Fitting a minibinder to a strand edge and a hydrophobic patch on a nitroreductase

An exposed strand edge beside a hydrophobic patch poses two chemical problems at once. A binder must align its backbone to form hydrogen bonds with the strand, while its side chains cover the greasy surface next door. Here that site belonged to a nitroreductase domain-containing protein from Lactobacillaceae, and the binder was a 69-residue minibinder.

Target sequence: MILFGANHEKLWDIVGKRLKSEVPTKEAYQKTLEKINAFKSAFGTVMYYTDMDVVHRFENDFALYADNFAEWAEQAQGNAQFTVWTSLAENGIGANLQHYNPLIDDEVKEAFGIPDSWKLRAQMDFGSIEAPAGEKEFMSDEDRFKVLK

Starting binder sequence: MREIESLRRRRKSKSGHIFYPELYYYYDEDKKRYEPTSAEIFSEDGSPLSAFEVARGIIVMYRVAKERF

Backbone model:
């Protein structure tokens, strides 16, 4: 699903509003809104969905591999997102990959009439010149990886 | 309610798979110009698109939206 103009802006307004309850202070929320407004200023957003009815159908038809199909669907999402991202970059179109799912899923579903079987996997805003890929996620390096002896 | 119009393009992948990028847009009376709202990409036979076909469709619709609006 590809969003432009008012629908693109509506998505990022949903995200910004939903994140208010996820931050502890007014100052933290202000920084969050600055980031969301940067995404909102892009040209459009690609919304990545997996149709879970398709995944469950394969699980039923090939029961010996049932545990693998959900994992393979997630791997296919990674491949598709990377392919689209690099293809956009090769054509001079900047993009950022975001994961505000599942926090936004219910509101996005209501706002855009998303089918019940569709699971939101990612959001990719695009149409900026490649420069702002440098906003760091503030998970500390210590939270990511520790070697203890 | 706004009147939604569309522009559809026809493309063929290297495998011969036919697909249609389609851009939806409306006339914005406050801005006095056409504004894009959304796009979709679908195959002629209803079969799934490859990631390369999806990417090509996005690029096509992005360029149409920038050039025409």
């Amino acid at each position: 699903m590809i969003l432009f103009g008012a629908n693109h802006e509506k998505l990022w307004d949903i995200v910004g509003k939903r994140l208010k309850s996820e931050v502890p202070t007014k100052e933290a929320y202000q920084k969050t809104l600055e980031k969301i407004n940067a995404f909102k200023s892009a040209f459009g957003t690609v919304m990545y969905y997996t149709d879970m009815d398709v995944v469950h159908r394969f699980e039923n038809d090939f029961a010996l591999y049932a545990d693998n199909f959900a994992e393979w669907a997630e791997q296919a999402q990674g491949n598709a997102q990377f392919t689209v991202w690099t293809s956009l970059a090769e054509n001079g179109i900047g993009a950022n990959l975001q994961h505000y799912n599942p926090l936004i899923d219910d509101e996005v579903k209501e706002a855009f009439g998303i089918p019940d079987s569709w699971k939101l996997r990612a959001q990719m805003d695009f149409g900026s010149i490649e420069a702002p890929a440098g906003e760091k996620e503030f998970m500390s390096d210590e939270d990511r990886f520790k070697v203890l002896k | 309610m706004r009147e939604i119009e569309s522009l559809r393009r026809r493309r063929k992948s290297k495998s011969g798979h036919i697909f249609y990028p389609e851009l939806y847009y409306y006339y914005d009376e406050d801005k006095k110009r056409y504004e894009p709202t959304s796009a979709e990409i679908f195959s002629e036979d209803g079969s799934p698109l490859s990631a390369f076909e999806v990417a090509r469709g996005i690029i096509v619709m992005y360029r149409v939206a920038k050039e025409r609006f």

Every structure described here was a computed model, and every binding outcome a prediction drawn from such models rather than a measurement.

At the start, the binder's third strand paired with target I2 and F4. Its helix ran from target A80 and T83, past V84 and L88, to F43 and F126. Each round applied changes to the running best, initially this design.

Round 1 tried R2Y+Y26R+I58F+Y62G. Binder R2 and Y26 only grazed target A6. On the helix, I58 sat against target I2, V46 and V84, and Y62 against target F43, I93, F126 and G127. Versus the running best, the variant was predicted to be a much weaker binder. It gave no reliable bound model. Crowding at 58 and the loss of a ring at 62 were plausible causes, though neither was isolated.

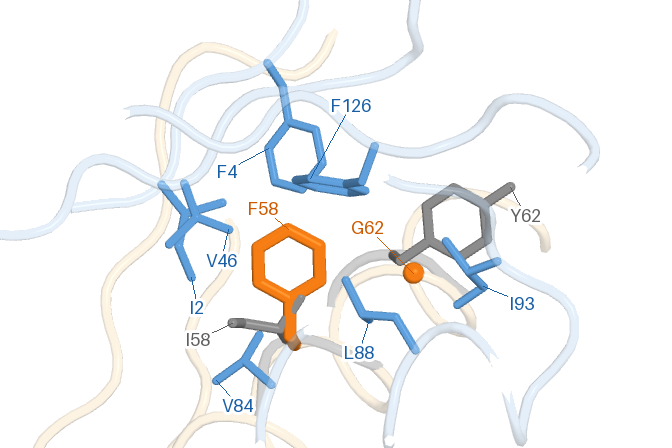
I58F and Y62G overlaid on the earlier pose near target I2, V46, V84 and F126, with old side chains gray, new ones orange and target residues blue. Dashes in these pictures mark polar contacts in a single prediction; the text follows the consensus of the predictions, so the two can differ.

Round 2 combined T37I+I58M+Y62V+A65E. Binder T37 shared a backbone hydrogen bond with target F4, I58 and Y62 covered the hydrophobic patch, and A65 touched target F43. The predicted verdict was a large loss, with no dependable placement on the target. Valine may have been too short to replace tyrosine, and glutamate would have put a charge beside an aromatic ring.

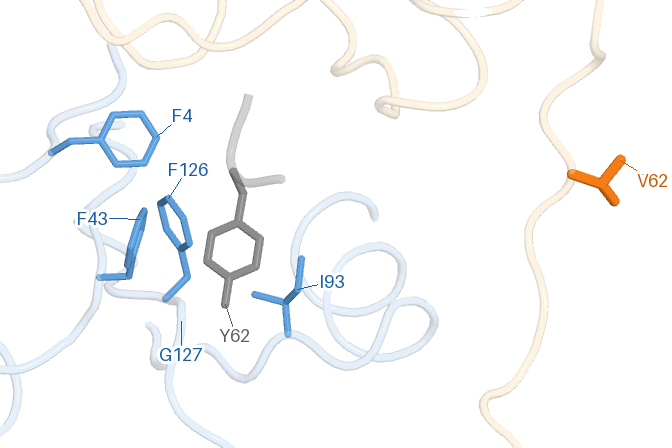
Y62V overlaid on the earlier pose, with target F43, I93 and F126.

Round 3 made R2Q+A51I+R63D+K66N. Binder R2 brushed target A6, A51 lay against target A80 and T83, R63 hydrogen-bonded to target N91, and K66 rested on target F43. Given these changes, the binder was expected to bind worse. Its position was uncertain, but isoleucine may have crowded a close helix contact, while the shorter aspartate and asparagine may have fallen short of their partners.

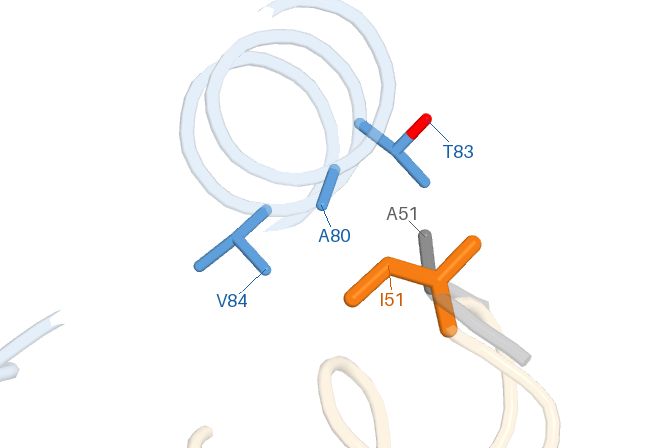
A51I beside target A80, T83 and V84.

Round 4 paired T37I+F52H. Binder T37 was backbone-bonded to target F4, and F52 leaned on target T83. Under these changes, predicted affinity held about steady, and the running best stayed. I37 kept the backbone bond and touched target N7, while H52 still met T83. Backbone pairing needs no particular side chain, which may explain the tolerance at 37.

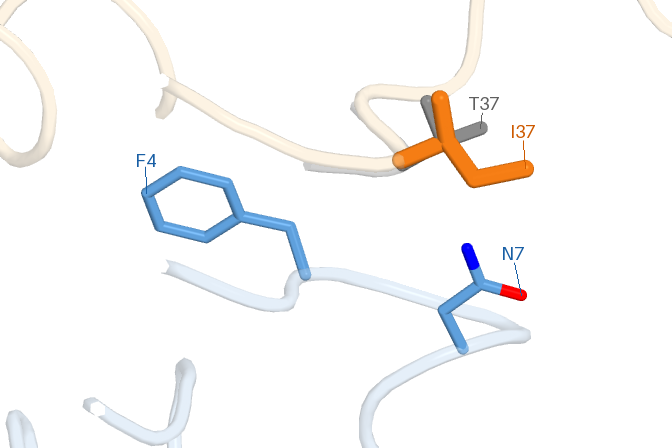
T37I with target F4 and N7.

Round 5 tested A51T+I59F. Binder A51 faced target A80 and T83, and I59 contacted target S87, L88, N91 and I93. So edited, the binder was predicted to bind much less strongly. No convincing complex emerged. Both replacements added bulk on the helix's contact face and may have kept it from seating.

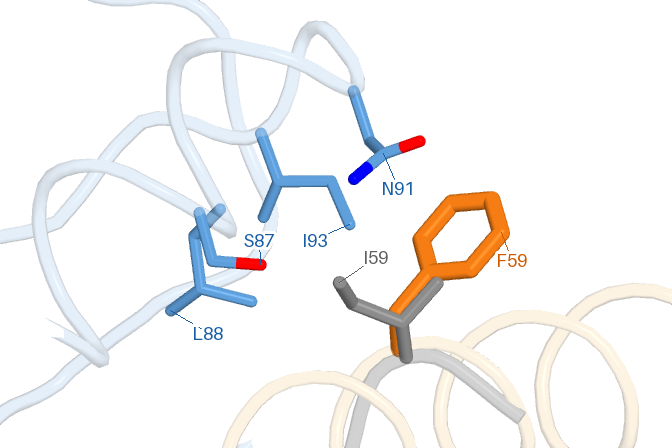
I59F among target S87, L88, N91 and I93.

Round 6 tried T37A+I58V. Binder T37 paired with target F4, and I58 lay on target I2, V46 and V84. This variant was modelled as a much stronger binder, and it became the running best. A37 kept the F4 bond and added a backbone hydrogen bond to target N7, while V58 retained all of isoleucine's partners. Binder A55, M61 and A65 gained contacts with target T83, I2 and F4, respectively, although binder A39, I41 and Y62 lost theirs with target F4, I2 and G127. Smaller side chains may have let the binder settle more snugly, but the credit belonged to the pair.

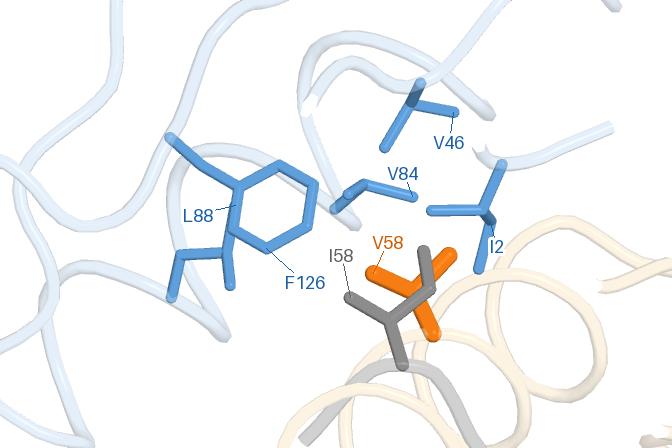
I58V with target I2, V46, V84, L88 and F126.

Round 7 made A37T+E40K. Binder A37 was bonded through its backbone to target F4 and N7, and its strand neighbor E40 had no lasting target contact. The computed verdict was a loss. T37 kept both bonds and K40 found no partner, so the contacts did not explain the result. The N7 bond evidently did not require alanine.

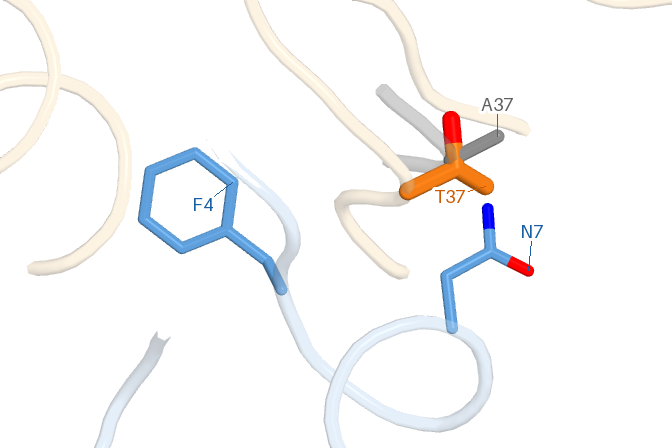
A37T beside target F4 and N7.

Round 8 combined A37K+A51L+R63I+A65G. Binder A37 bonded to target F4 and N7, A51 touched target N79, A80 and T83, R63 bonded to target N91, and A65 met target F4 and F43. With these changes, the binder was expected to bind far worse. It could not be placed reliably. Leucine may have been too large at 51, an isoleucine side chain cannot hydrogen-bond, and glycine tends to loosen a helix.

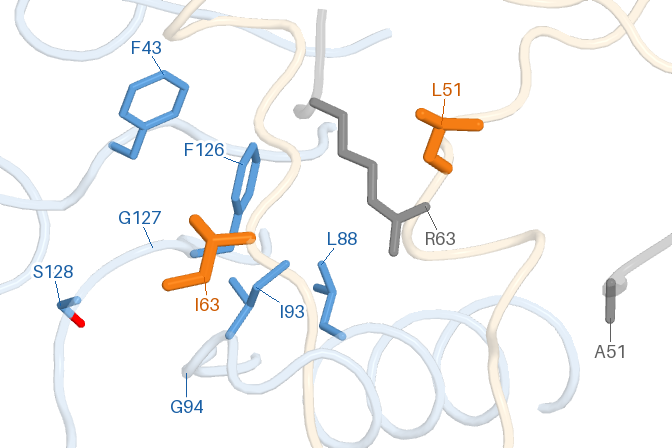
A51L and R63I overlaid on the earlier pose, with target F43, L88, I93 and F126.

Round 9 paired A55G+A65Q. Binder A55 sat on target T83 and V84, and A65 on target F4 and F43. Predicted affinity fell sharply, and no trustworthy pose remained. Alanine supports a helix and fills shallow spaces, so removing its methyl at 55 or putting a long polar group at 65 could each have disturbed the fit.

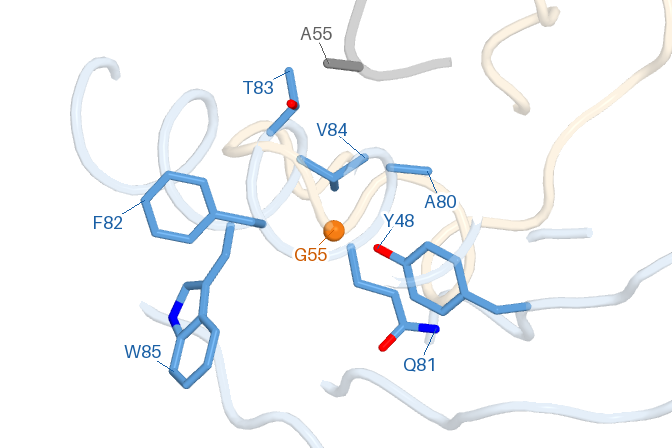
A55G overlaid on the earlier pose near target A80, T83 and V84.

Round 10 tested A39V+E40D. Binder A39 both touched target I2 and shared a backbone bond with it, whereas E40 had no persistent partner. The edited binder was predicted to bind less strongly. V39 kept the bond and reached target F4, and D40 stayed free. Binder I41, V58 and I59 picked up target I2, F126 and I93, respectively, but V58 left target V46 and V84, and binder A55 left target T83. Extra bulk on the strand may have nudged the helix off its seat.

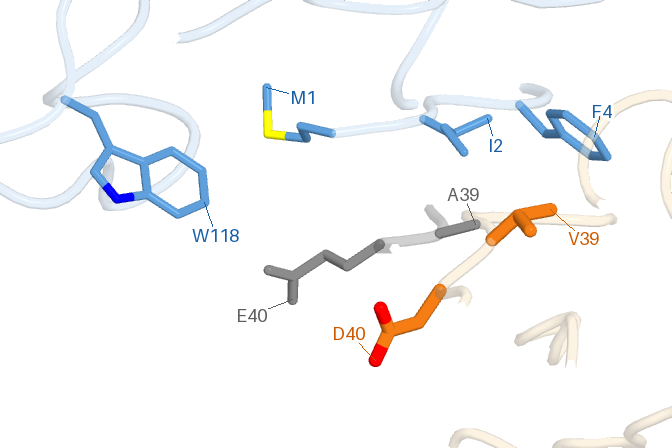
A39V and E40D with target M1, I2, F4 and W118.

Round 11 tried S50T+I59L. Binder S50, in the loop before the helix, made no regular target contact, and I59 now touched target S87 and L88. The variant was predicted to be the stronger binder and became the running best. T50 remained off the target, while L59 met target L88 and N91. Leucine branches farther from the backbone and suits helices better than isoleucine, which may have helped, though an indirect effect of T50 was also possible.

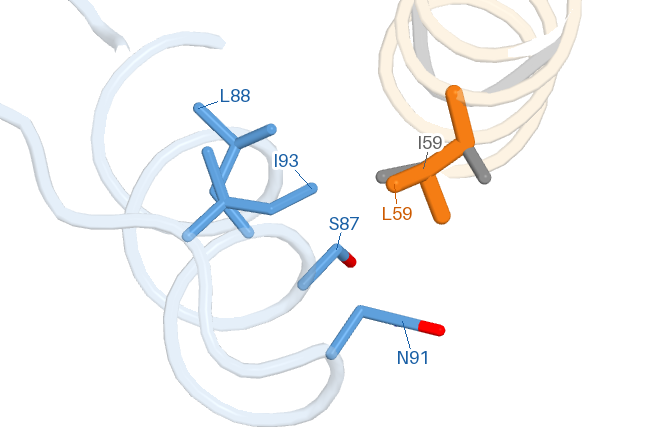
I59L with target S87, L88, N91 and I93.

Round 12 combined L23M+A37I+F52Y+Y62L. Binder L23 touched target F4 from the second strand, A37 bonded to target F4 and N7, F52 met target T83, and Y62 spanned target F43, I93 and F126. The modelled verdict was a large loss. M23 kept its contact, I37 lost the N7 bond, and Y52 only skimmed T83. L62 touched F4 and F126 but gave up F43 and I93. Binder V58, R63 and K66 also lost target V46, N91 and F43, respectively, suggesting that this end of the helix had loosened without the tyrosine ring.

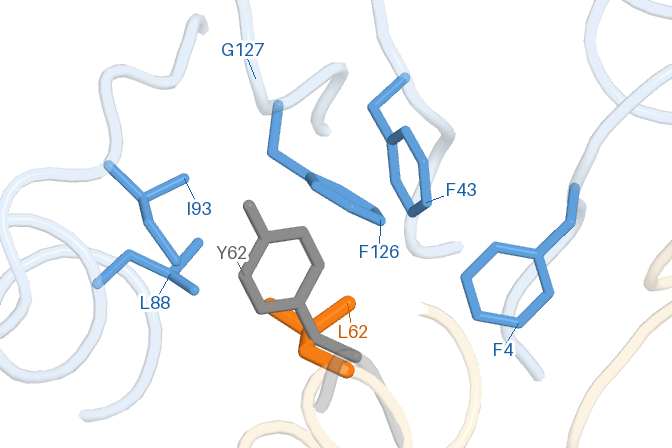
Y62L with target F4, F43, I93 and F126.

Round 13 made P36L+A37L. Binder P36 rested on target F4, and A37 bonded to target F4 and N7. Given these changes, the binder was predicted to bind worse. The leucines preserved all of those interactions, and binder E40 gained target M1, so the contacts offered no explanation. Losing proline's rigidity was one possibility.

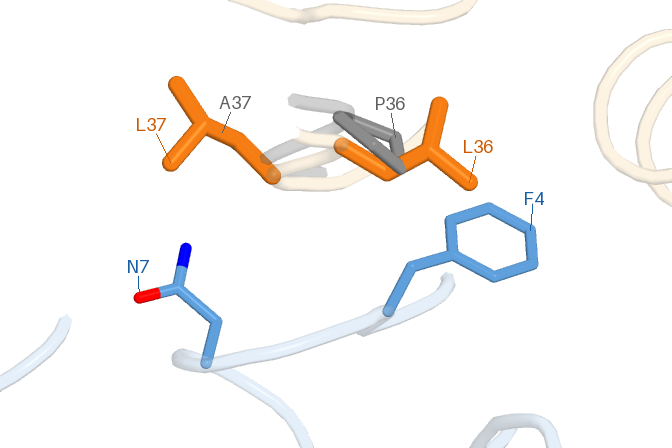
P36L and A37L beside target F4 and N7.

Round 14 paired A37E+L59Y. Binder A37 bonded to target F4 and N7, and L59 contacted target L88 and N91. Computed affinity dropped steeply. E37 kept only the F4 bond. Y59 left L88, touched target I93 and hydrogen-bonded to N91, while binder R63 lost its own N91 bond. The tyrosine may simply have displaced an existing interaction at the cost of hydrophobic packing.

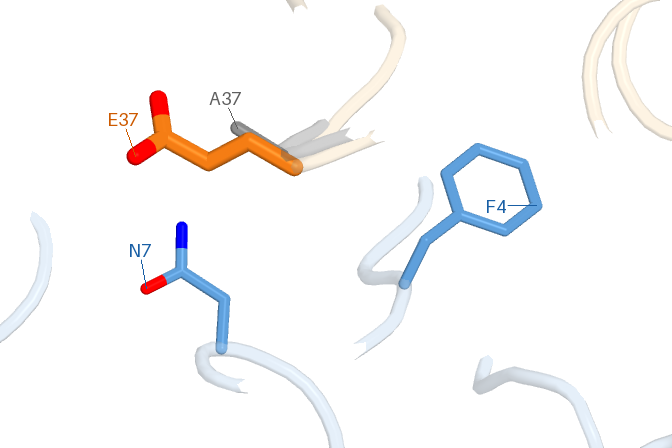
A37E with target F4 and N7.

Round 15 tested P21G+D30E+F52E+K66R. Binder P21, on the second strand, and D30, in a loop, had no stable target contacts. F52 touched target T83, and K66 target F43. The edited binder was predicted to bind more strongly and became the running best. G21 and E30 stayed off the target, E52 only grazed T83, R66 kept F43, and binder P48 gained a contact with the target's F58. Arginine's flat end can lie well against an aromatic ring, but no single change could be credited. An aromatic at 52 appeared dispensable.

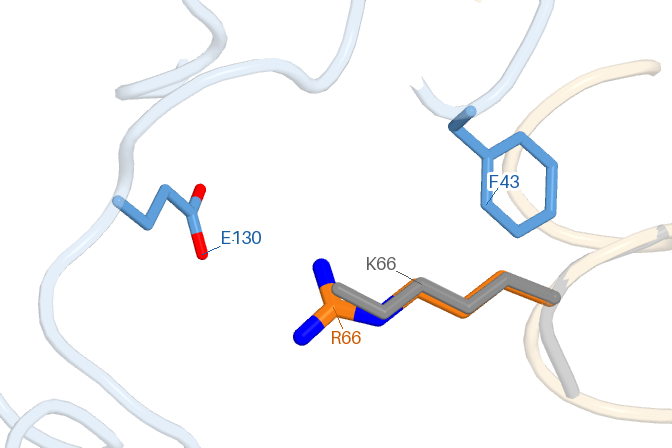
K66R with target F43 and E130.

Round 16 combined A37S+A51R+L59T+M61P. Binder A37 bonded to target F4 and N7, A51 touched target N79, A80 and T83, L59 now met only target N91, and M61 lay on target I2. Versus the running best, this was expected to be a far weaker binder, and its bound position was unresolved. Proline breaks a helix's hydrogen bonding, and arginine at 51 may have been too bulky.

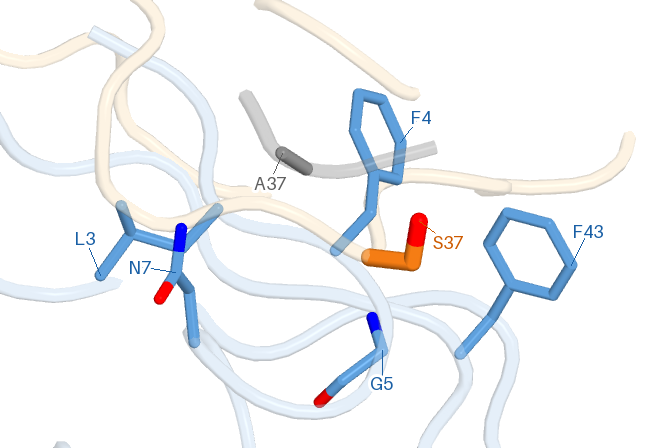
A37S overlaid on the earlier pose near target F4, G5 and N7.

Round 17 tried P36V+A55K+V58F+Y62M. Binder P36 touched target F4, A55 met target T83 and V84, V58 lay on target I2, V46 and V84, and Y62 covered target F43, I93 and F126. The predicted verdict was a large loss. V36 kept F4, K55 traded V84 for target S87, and M62 traded I93 for F4. Binder F58 added target L88 and F126, but the pose shifted. Binder V54 gained target A80, while binder L23, L59 and M61 lost target F4, N91 and I2, respectively. The larger side chains may have levered the binder out of place.

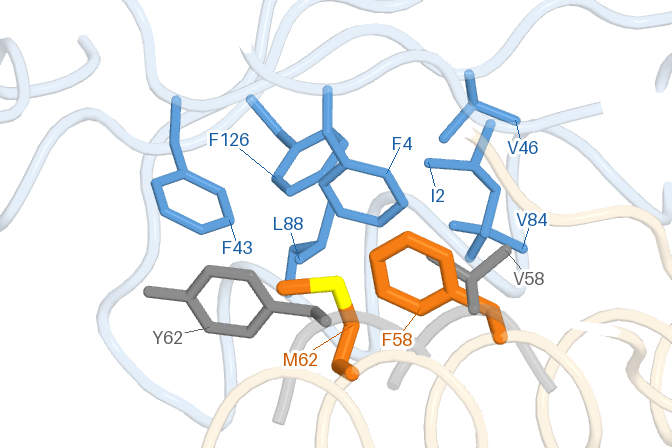
V58F and Y62M with target I2, F43, V46, V84, L88 and F126.

The best design overall came from round 15 and carried P21G+D30E+T37A+S50T+F52E+I58V+I59L+K66R. Its interface was modelled with confidence, and it was predicted to bind far better than the start.

Final binder sequence: MREIESLRRRRKSKSGHIFYGELYYYYDEEKKRYEPASAEIFSEDGSPLTAEEVARGVLVMYRVARERF

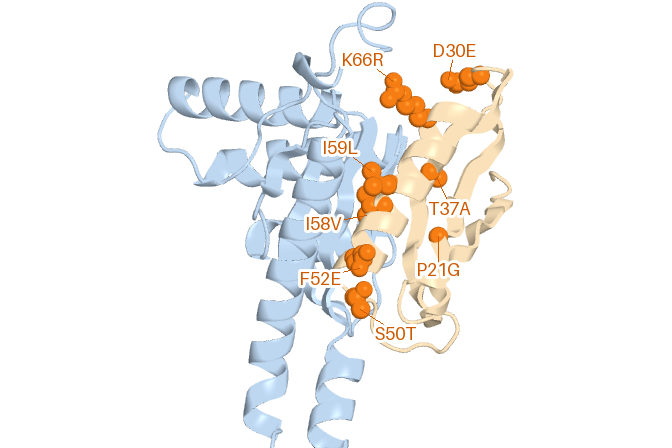
The whole final complex, with the target pale blue, the binder pale orange and side chains that differ from the start as orange spheres.

For this target, the predictions favored a close fit built largely from modest side chains, though changes always came in groups and each preference remained an inference. On the binder's strand, they favored alanines at 37 and 39, whose backbones paired with target F4 and I2, with L23 and P36 covering F4. On its helix, they favored alanines at 51 and 55 against target A80, T83 and V84, valine at 58 over target I2, V46 and V84, and leucine at 59 near target L88 and N91. Farther along, they favored binder M61 on target I2, tyrosine at 62 across target F43, I93 and F126, arginine at 63 for target N91, and alanine at 65 with a long basic side chain at 66 against target F43. Binder position 52 accepted polar residues. The features to avoid, by these predictions, were added bulk at binder 39, 51, 55 or 65, aromatic rings at 58 or 59, loss of the ring at 62, and glycine or proline along the helix's contact face.